# Nanobody substitutions against a DUF1844 protein

The target is a bacterial DUF1844 domain-containing protein.

Target sequence: MEHPRIEFDAIRIQTARMMEIYALLKGELEKNAGLGLTDQTRAQLDRAIATIHANMRQLQELLAAFREENSPEAEEARELTEILEAVLQWHNEEGE

Starting nanobody, numbered sequentially along the chain: QVQLQESGGGLVQAGGSLRLSCAGSGRTDDILLVAWFRQAPGKEREFVSSIFYSNNFKVYRDSVKGRFTIARDNAANAVYLQMNSLKPEDTAVYYCAALDLEDGLYYWGQGTQVTVSS

This is the structural model for those sequences.
Amino acid sequence: MEHPRIEFDAIRIQTARMMEIYALLKGELEKNAGLGLTDQTRAQLDRAIATIHANMRQLQELLAAFREENSPEAEEARELTEILEAVLQWHNEEGE
Amino acid sequence: QVQLQESGGGLVQAGGSLRLSCAGSGRTDDILLVAWFRQAPGKEREFVSSIFYSNNFKVYRDSVKGRFTIARDNAANAVYLQMNSLKPEDTAVYYCAALDLEDGLYYWGQGTQVTVSS
């Protein structure tokens, strides 16, 4: 129990950090979708986004190991997985 | 430590609108995002929408896209959820939560009831 909690805490923190990086990179690409990026810079952003996307999918798999009923880790993992999935599927529908 | 208080819930007919507010107090320097979750009786709490604090990046659950809009008022230290074209399946207790960037933990409000009648 105590060892799984320590491991879970590390995964949770990394998930939050990856979501921040993803949101920032994705936001820059969307802001510049019409103008302003060279082909080389766009390709570099696309590769970075793909890497973070793969890392977040790996974190989803690690979170799945903690999804057990009747424990705080399971509920936390489920909630974090839901927002992580929403972030991975994001499309900018509105300005702001 | 951030403290959150929801308001704006109530009873509304299908097709109607409500605006939920999430007022924050305390330190906001480490907030990654504020999210709305909802929980209907007998169901698990589910994600609705979030707004990232660094760049106002917004995400939505598929079933609410085009109907719900999240926005932040930095001066008021508040996050709003504008809910339009409400359906009976939107009936739930709505919670706002702040996700702390440093520890990756949610800090939850107490919830506000939304009831949509047909």
């Amino acid at each position: 129990m105590e060892h799984p909690r320590i491991e879970f805490d590390a995964i949770r923190i990394q998930t939050a950090r990856m979501m921040e990086i993803y949101a920032l990179l994705k936001g820059e690409l969307e802001k510049n979708a019409g103008l302003g990026l060279t082909d080389q810079t766009r390709a570099q952003l696309d590769r970075a986004i793909a890497t973070i996307h793969a890392n977040m999918r790996q974190l989803q798999e690690l979170l799945a190991a903690f999804r057990e009923e009747n424990s705080p880790e399971a509920e936390e993992a489920r909630e974090l997985t839901e927002i992580l999935e929403a972030v991975l599927q994001w499309h900018n529908e509105e300005g702001e | 430590q951030v403290q959150l208080q929801e308001s704006g819930g109530g009873l509304v007919q299908a097709g109607g609108s409500l605006r939920l507010s999430c007022a924050g107090s305390g330190r906001t320097d480490d907030i990654l995002l504020v999210a709305w979750f909802r929980q209907a009786p007998g169901k698990e709490r589910e994600f609705v929408s979030s707004i990232f604090y660094s760049n106002n990046f917004k995400v939505y659950r598929d079933s609410v896209k085009g109907r719900f809009t999240i926005a932040r008022d930095n001066a008021a230290n508040a996050v709003y959820l504008q809910m339009n074209s409400l359906k009976p399946e939107d009936t739930a207790v709505y919670y706002c939560a702040a996700l702390d960037l440093e520890d990756g933990l949610y800090y939850w409000g107490q919830g506000t009831q939304v009831t949509v009648s047909s």

All structures and binding effects described here are computed predictions, not laboratory measurements.

1. Q: Binder L99 in CDR3 grazes target M19 and L80, while L105 in the same loop rests against target R12. What do L99Y and L105K do? A: The variant ranks far lower than its parent, the starting design, and is dropped. The model cannot place it reliably on the target. Tyrosine may be too bulky at 99, or lysine a poor replacement at 105.

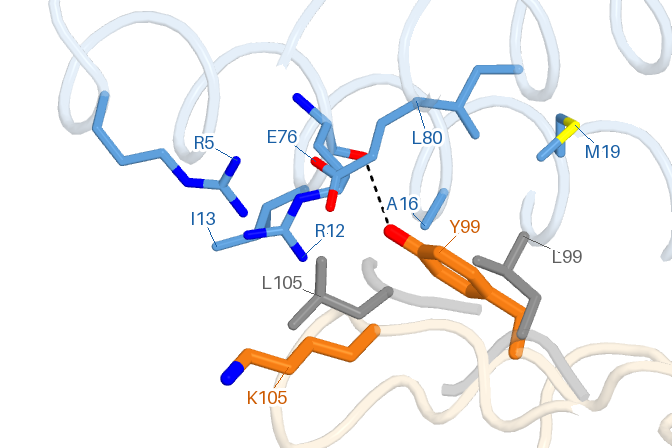
L99Y and L105K near target R12, M19 and L80, with old side chains gray, new ones orange and target residues blue. Dashes in these pictures mark polar contacts in a single prediction; the text goes by what most predictions agree on, which may be fewer bonds.

2. Q: In CDR3, binder L101 lies against target A16 and E20, and D103 makes a backbone hydrogen bond with target R12. How do L101R and D103T fare? A: They are predicted to boost binding, and this variant becomes the parent. R101 packs against E20 and forms a salt bridge with it, while T103 keeps the bond to R12. Pairing opposite charges is a plausible reason, although threonine may also contribute.

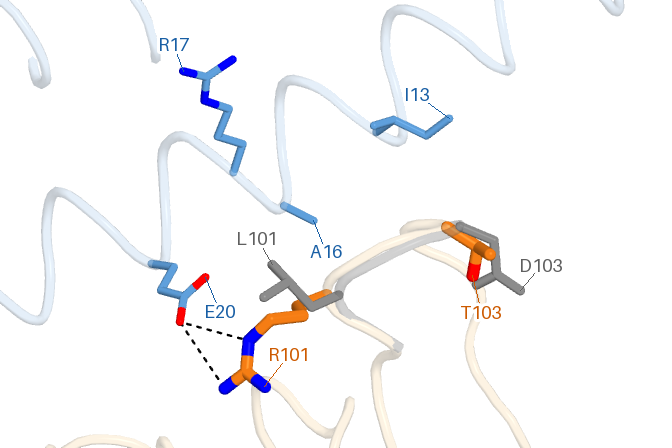
L101R and D103T with target I13, A16, R17 and E20.

3. Q: Binder L99 brushes target M19, and R101 pairs with target E20. What follows from the CDR3 substitutions L99F and R101F? A: The variant is much less likely to bind, by the model, and the parent stays. No dependable pose emerges. Phenylalanine cannot form the salt bridge to E20, and a ring at 99 may crowd the interface, as suspected for tyrosine.

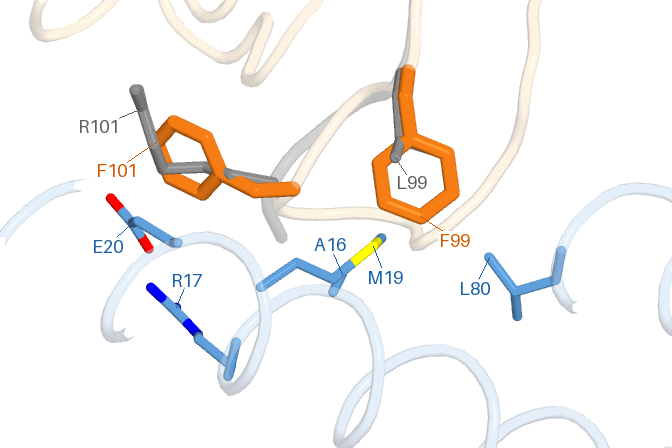
L99F and R101F with target A16, M19, E20 and L80.

4. Q: Binder L32 in CDR1 contacts target A16 and E20, while E102 in CDR3 just reaches target I13. What is the effect of L32S and E102W? A: The ranking is about unchanged, so the parent is kept. S32 only grazes E20, and W102 stays at the fringe of I13. Elsewhere, binder F52 meets target E20, binder K65 forms a salt bridge with target E93, and binder G104 gains a backbone hydrogen bond to target R12. These additions may offset the packing lost with leucine.

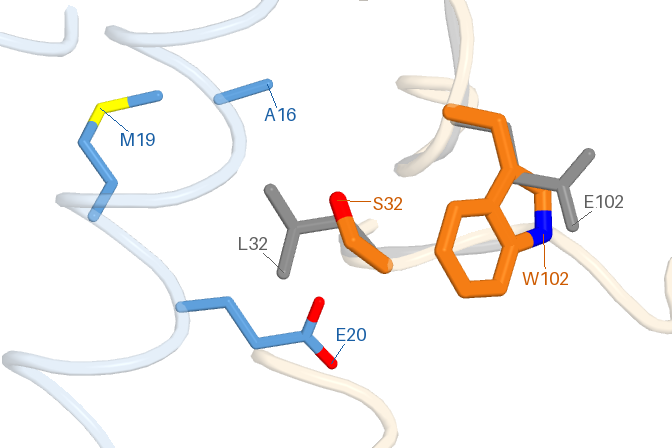
L32S and E102W with target A16, M19 and E20.

5. Q: Binder L33 in CDR1 sits against target I83, and S54 in CDR2 lightly touches target L24. How does a variant with L33R and S54Y compare? A: It ranks far lower and is set aside. Its position on the target is uncertain. Arginine brings a charge to a hydrophobic contact, which is probably costly, though the larger residue at 54 could also interfere.

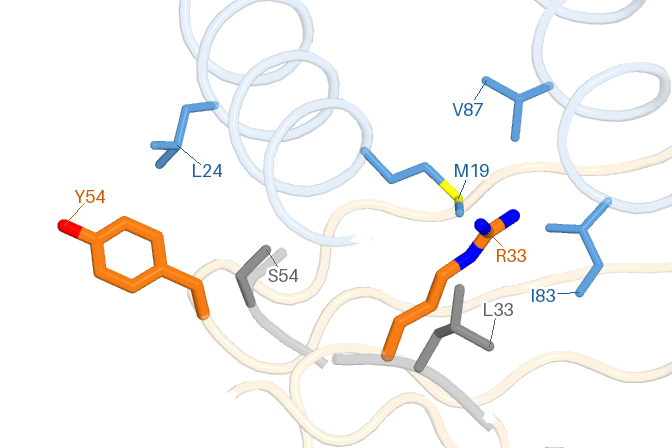
L33R and S54Y with target M19, L24, I83 and V87.

6. Q: Binder S50 in CDR2 skims target I83, and L105 in CDR3 leans on target R12. What happens with S50L and L105W? A: Predicted binding diminishes, and the parent stands. W105 still packs against R12, but L50 only brushes target V87, and binder L33 and F47 both lose their packing against I83. The added bulk may push the nanobody off this hydrophobic residue.

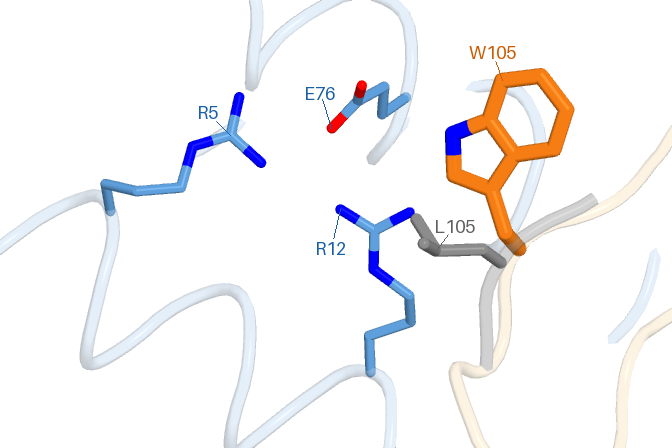
L105W with target R5, R12 and E76.

7. Q: Binder L33 in CDR1 contacts target I83, while G104 in CDR3 makes only light contact with target R12 and A16. Where do L33I and G104P leave the design? A: It ranks far below the parent, and neither substitution is kept. The model settles on no convincing complex. Proline restricts the backbone and lacks an amide hydrogen, so it may distort CDR3. Isoleucine's different branching could also spoil the fit against I83.

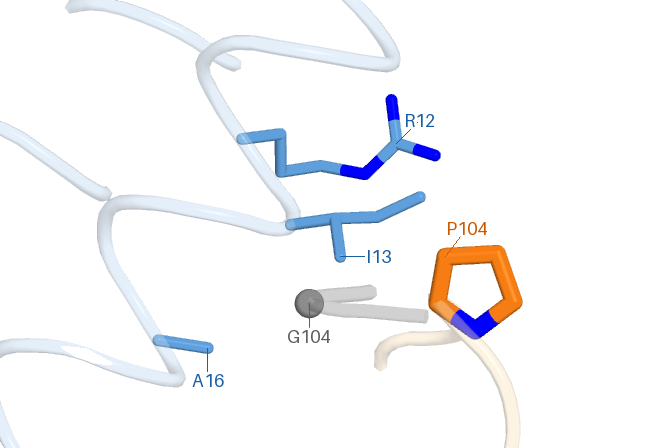
G104P laid onto the parent's pose, with target R12, I13 and A16.

8. Q: Binder L32 in CDR1 covers target A16 and E20, and G104 in CDR3 grazes target R12 and A16. What comes of L32Y and G104Q? A: The model finds this variant less likely to bind, so the parent remains. Y32 keeps only E20, which binder F52 now also touches. Q104 packs against target I13 and makes a backbone hydrogen bond with R12, but binder T103 and L105 lose their contacts with R12. A side chain at 104 may shift the loop, sacrificing existing contacts for new ones.

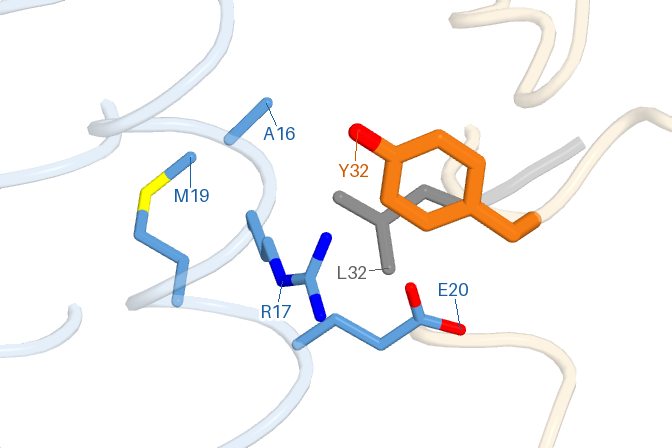
L32Y with target A16, R17, M19 and E20.

9. Q: Binder F52 in CDR2 nestles against target M19, A23 and V87, while Y106 in CDR3 skims target E79 and I83. What do F52K and Y106F change? A: They are predicted to diminish binding sharply and are discarded. No trustworthy pose results. Y106F removes only a hydroxyl, so the likelier cause is putting charged lysine where a ring covered a hydrophobic patch.

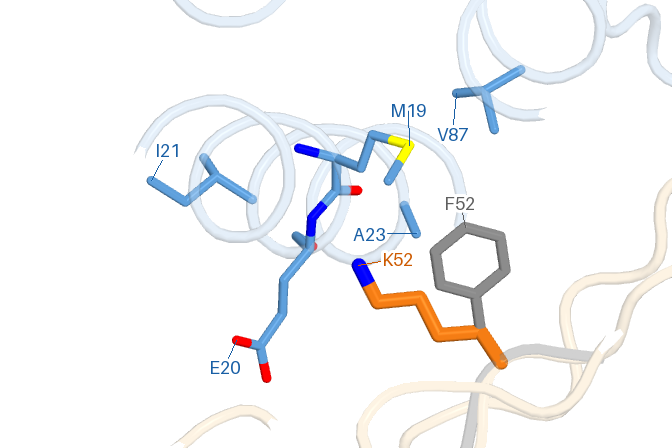
F52K laid onto the parent's pose, with target M19, E20, A23 and V87.

10. Q: Binder F57 in CDR2 rests on target A23 and W90, and G104 in CDR3 lies just within reach of target R12 and A16. How do F57W and G104W perform? A: The variant ranks far lower, leaving the parent in place. The model cannot position it with confidence. Both substitutions add bulk, and the jump from glycine to tryptophan seems especially hard to accommodate.

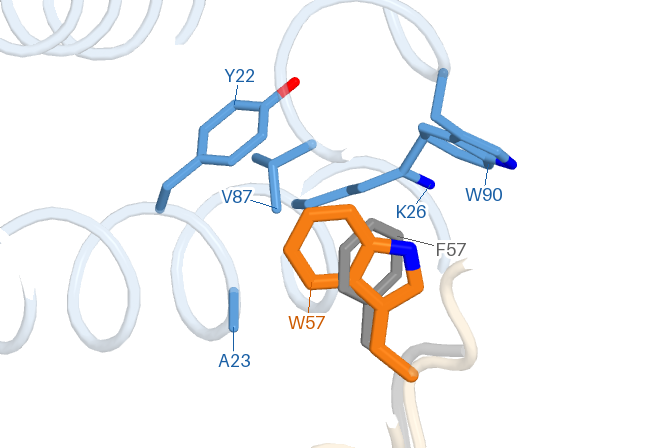
F57W with target Y22, A23, V87 and W90.

11. Q: Binder N55 in CDR2 hydrogen-bonds to the backbone of target A23, and E102 in CDR3 brushes target I13. What is predicted for N55R and E102Q? A: The pair ranks lower and is not carried forward. R55 packs against target G27 and gives up the hydrogen bond, Q102 still only brushes I13, and binder F57 gains contact with target Y22. The new packing may not repay the lost bond.

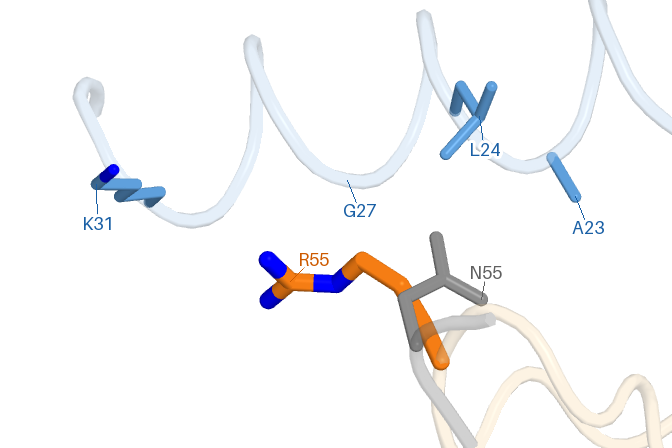
N55R with target A23, L24, G27 and K31.

12. Q: In CDR2, binder F52 spans target M19, A23 and V87, and S54 grazes target L24. What results from F52L and S54G? A: Binding becomes much less likely, by the model, and the parent is retained. There is no reliable pose to inspect. Leucine is hydrophobic but may be too small to cover the patch, while glycine could loosen the loop.

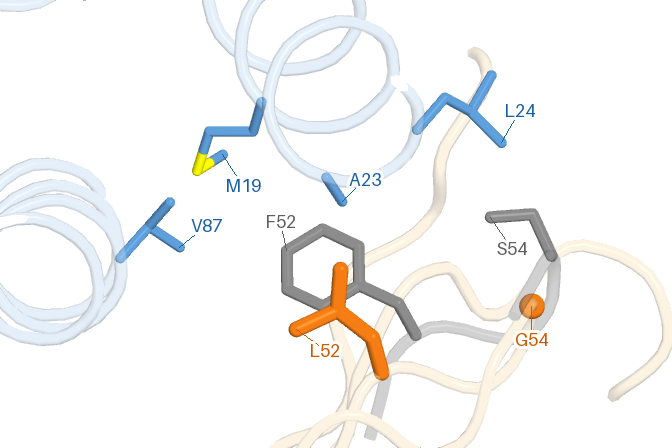
F52L and S54G with target M19, A23, L24 and V87.

13. Q: Binder L32 in CDR1 meets target A16 and E20, and L105 in CDR3 lies along target R12. How do L32F and L105I compare with the parent? A: They rank lower and are dropped. F32 preserves leucine's contacts, whereas I105 now only grazes R12. Isoleucine branches close to the backbone and may reach R12 less well, although the ring at 32 cannot be ruled out as a cause.

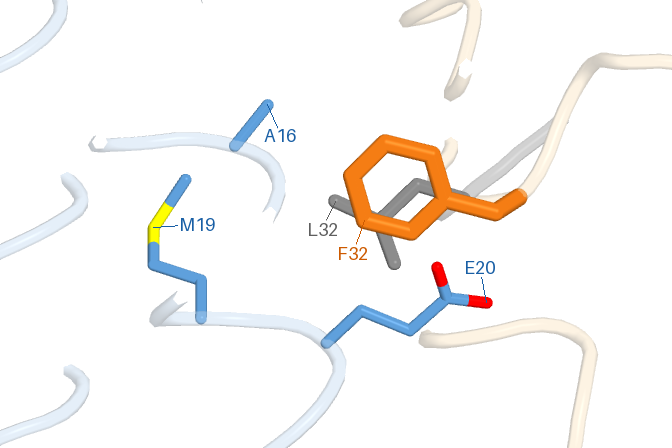
L32F with target A16, M19 and E20.

14. Q: Binder F52 in CDR2 packs against target M19, A23 and V87, and L105 in CDR3 against target R12. What happens when F52L is combined with L105Q? A: A large drop in binding is predicted, so the parent stays. The complex is again uncertain. F52L has now fared badly with different partners, which suggests that the ring matters, though it has not been tested alone.

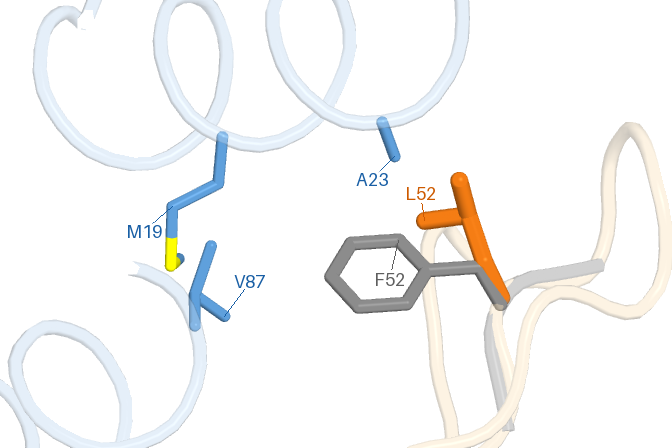
F52L with target M19, A23 and V87.

15. Q: In CDR2, binder F57 touches target A23 and W90, and V59 sits against target A86. What do F57H and V59S bring? A: The variant ranks higher and becomes the parent. H57 keeps the W90 contact but leaves A23, and S59 only skims A86. Elsewhere, binder L32 packs against target M19, binder L99 against target L80, and binder K65 forms a salt bridge with target E93. The smaller side chains may let the nanobody settle more closely overall.

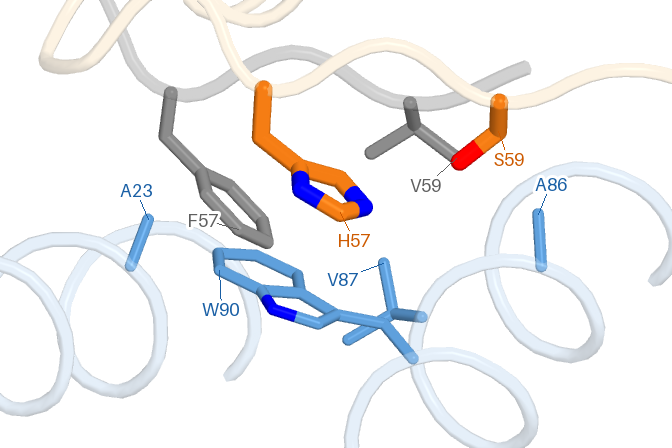
F57H and V59S with target A23, A86, V87 and W90.

16. Q: Binder N55 in CDR2 hydrogen-bonds to the backbone of target A23, and L99 in CDR3 now rests on target L80. What is the effect of N55W and L99E? A: The variant is far less likely to bind, by the model, and is rejected. No credible pose is found. Glutamate puts a charge against a hydrophobic residue, and tryptophan probably cannot reproduce asparagine's hydrogen bond, so either could be responsible.

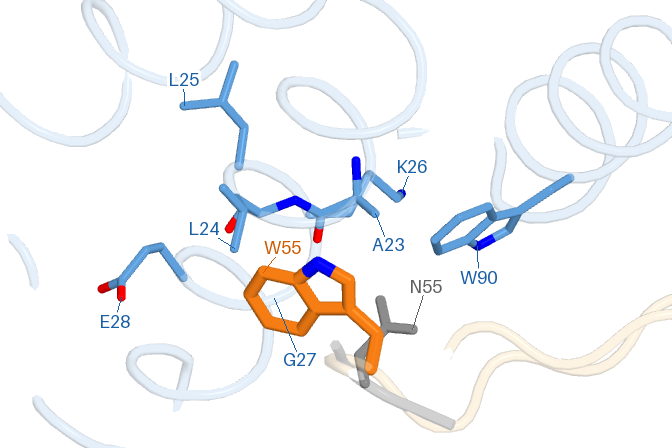
N55W laid onto the parent's pose, with target A23, L24, G27 and W90.

17. Q: In CDR3, binder L105 contacts target R12, and Y106 lies against target E79. How do L105R and Y106L fare? A: Together they are predicted to boost binding, giving a new parent. L106 packs against target I83, as does binder A35. R105 keeps the packing against R12 but sits close to the like charges of target R5 and R12. Fuller coverage of I83 may outweigh that repulsion, so the result does not show that arginine itself helps.

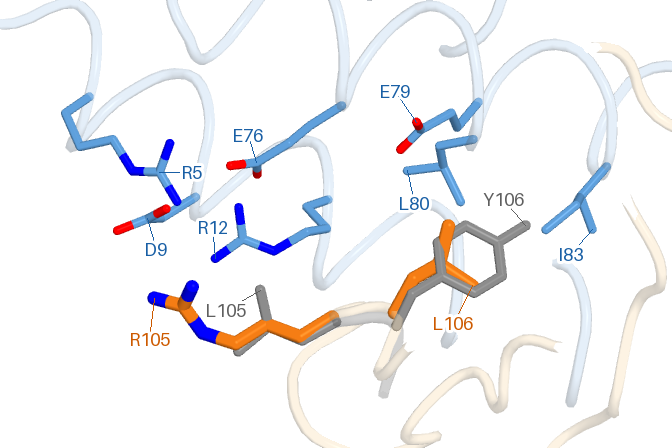
L105R and Y106L with target R5, R12, E79 and I83.

18. Q: In CDR3, binder L99 packs against target L80, and G104 brushes target R12 and A16. What follows from L99I and G104A? A: The variant ranks far lower, and the parent is kept. A104 packs against target R12 and I13, but I99 only grazes target L80 and I83. Binder A35 loses its packing against I83, and binder D62 approaches the like charge of target E93. Even these small changes in shape may unseat the nanobody.

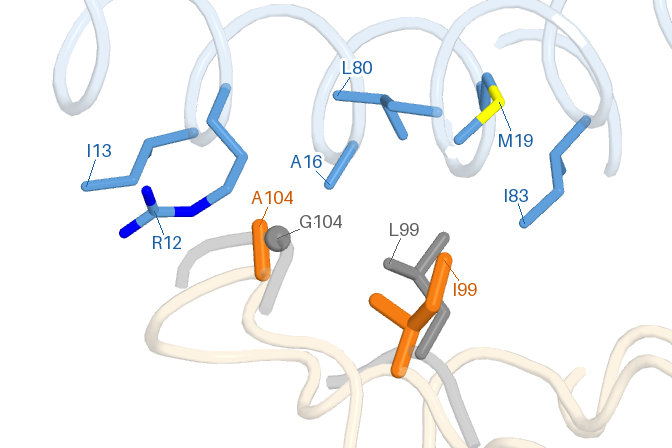
L99I and G104A with target R12, I13, L80 and I83.

The best design overall is variant 17, which carries F57H, V59S, L101R, D103T, L105R and Y106L. It ranks far higher than the starting nanobody, and the model is confident in its interface.

Final sequence: QVQLQESGGGLVQAGGSLRLSCAGSGRTDDILLVAWFRQAPGKEREFVSSIFYSNNHKSYRDSVKGRFTIARDNAANAVYLQMNSLKPEDTAVYYCAALDRETGRLYWGQGTQVTVSS

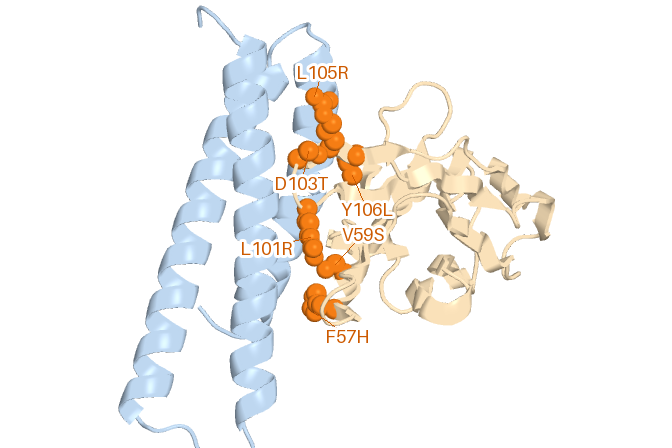
The final complex, with the target pale blue, the binder pale orange and side chains that differ from the start as orange spheres.

What does this target want from a binder? Because substitutions came in pairs, preferences at single positions are inferences. The predictions favor close hydrophobic coverage of its helices. Binder L33, A35, F37, F47 and L106 surround target I83, and binder L99 meets target L80. Binder F52 spreads its ring over target M19, A23, V87 and W90, with a compact ring, binder H57, also against W90. Binder L32 covers target A16 and M19, though this position appears more forgiving.

Around that core, the predictions favor opposite charges: binder R101 with target E20, binder E44 with target R78, binder R45 with target E79, and binder K65 with target E93. Binder T103 holds target R12 through a backbone hydrogen bond, while a long side chain at binder 105 packs against it.

The predictions disfavor charges at binder 33, 52 and 99, and extra bulk at 50 and 99. Every variant replacing binder L33, F52, N55, L99 or G104 ranks lower, even with conservative substitutions, so these residues are best left in place.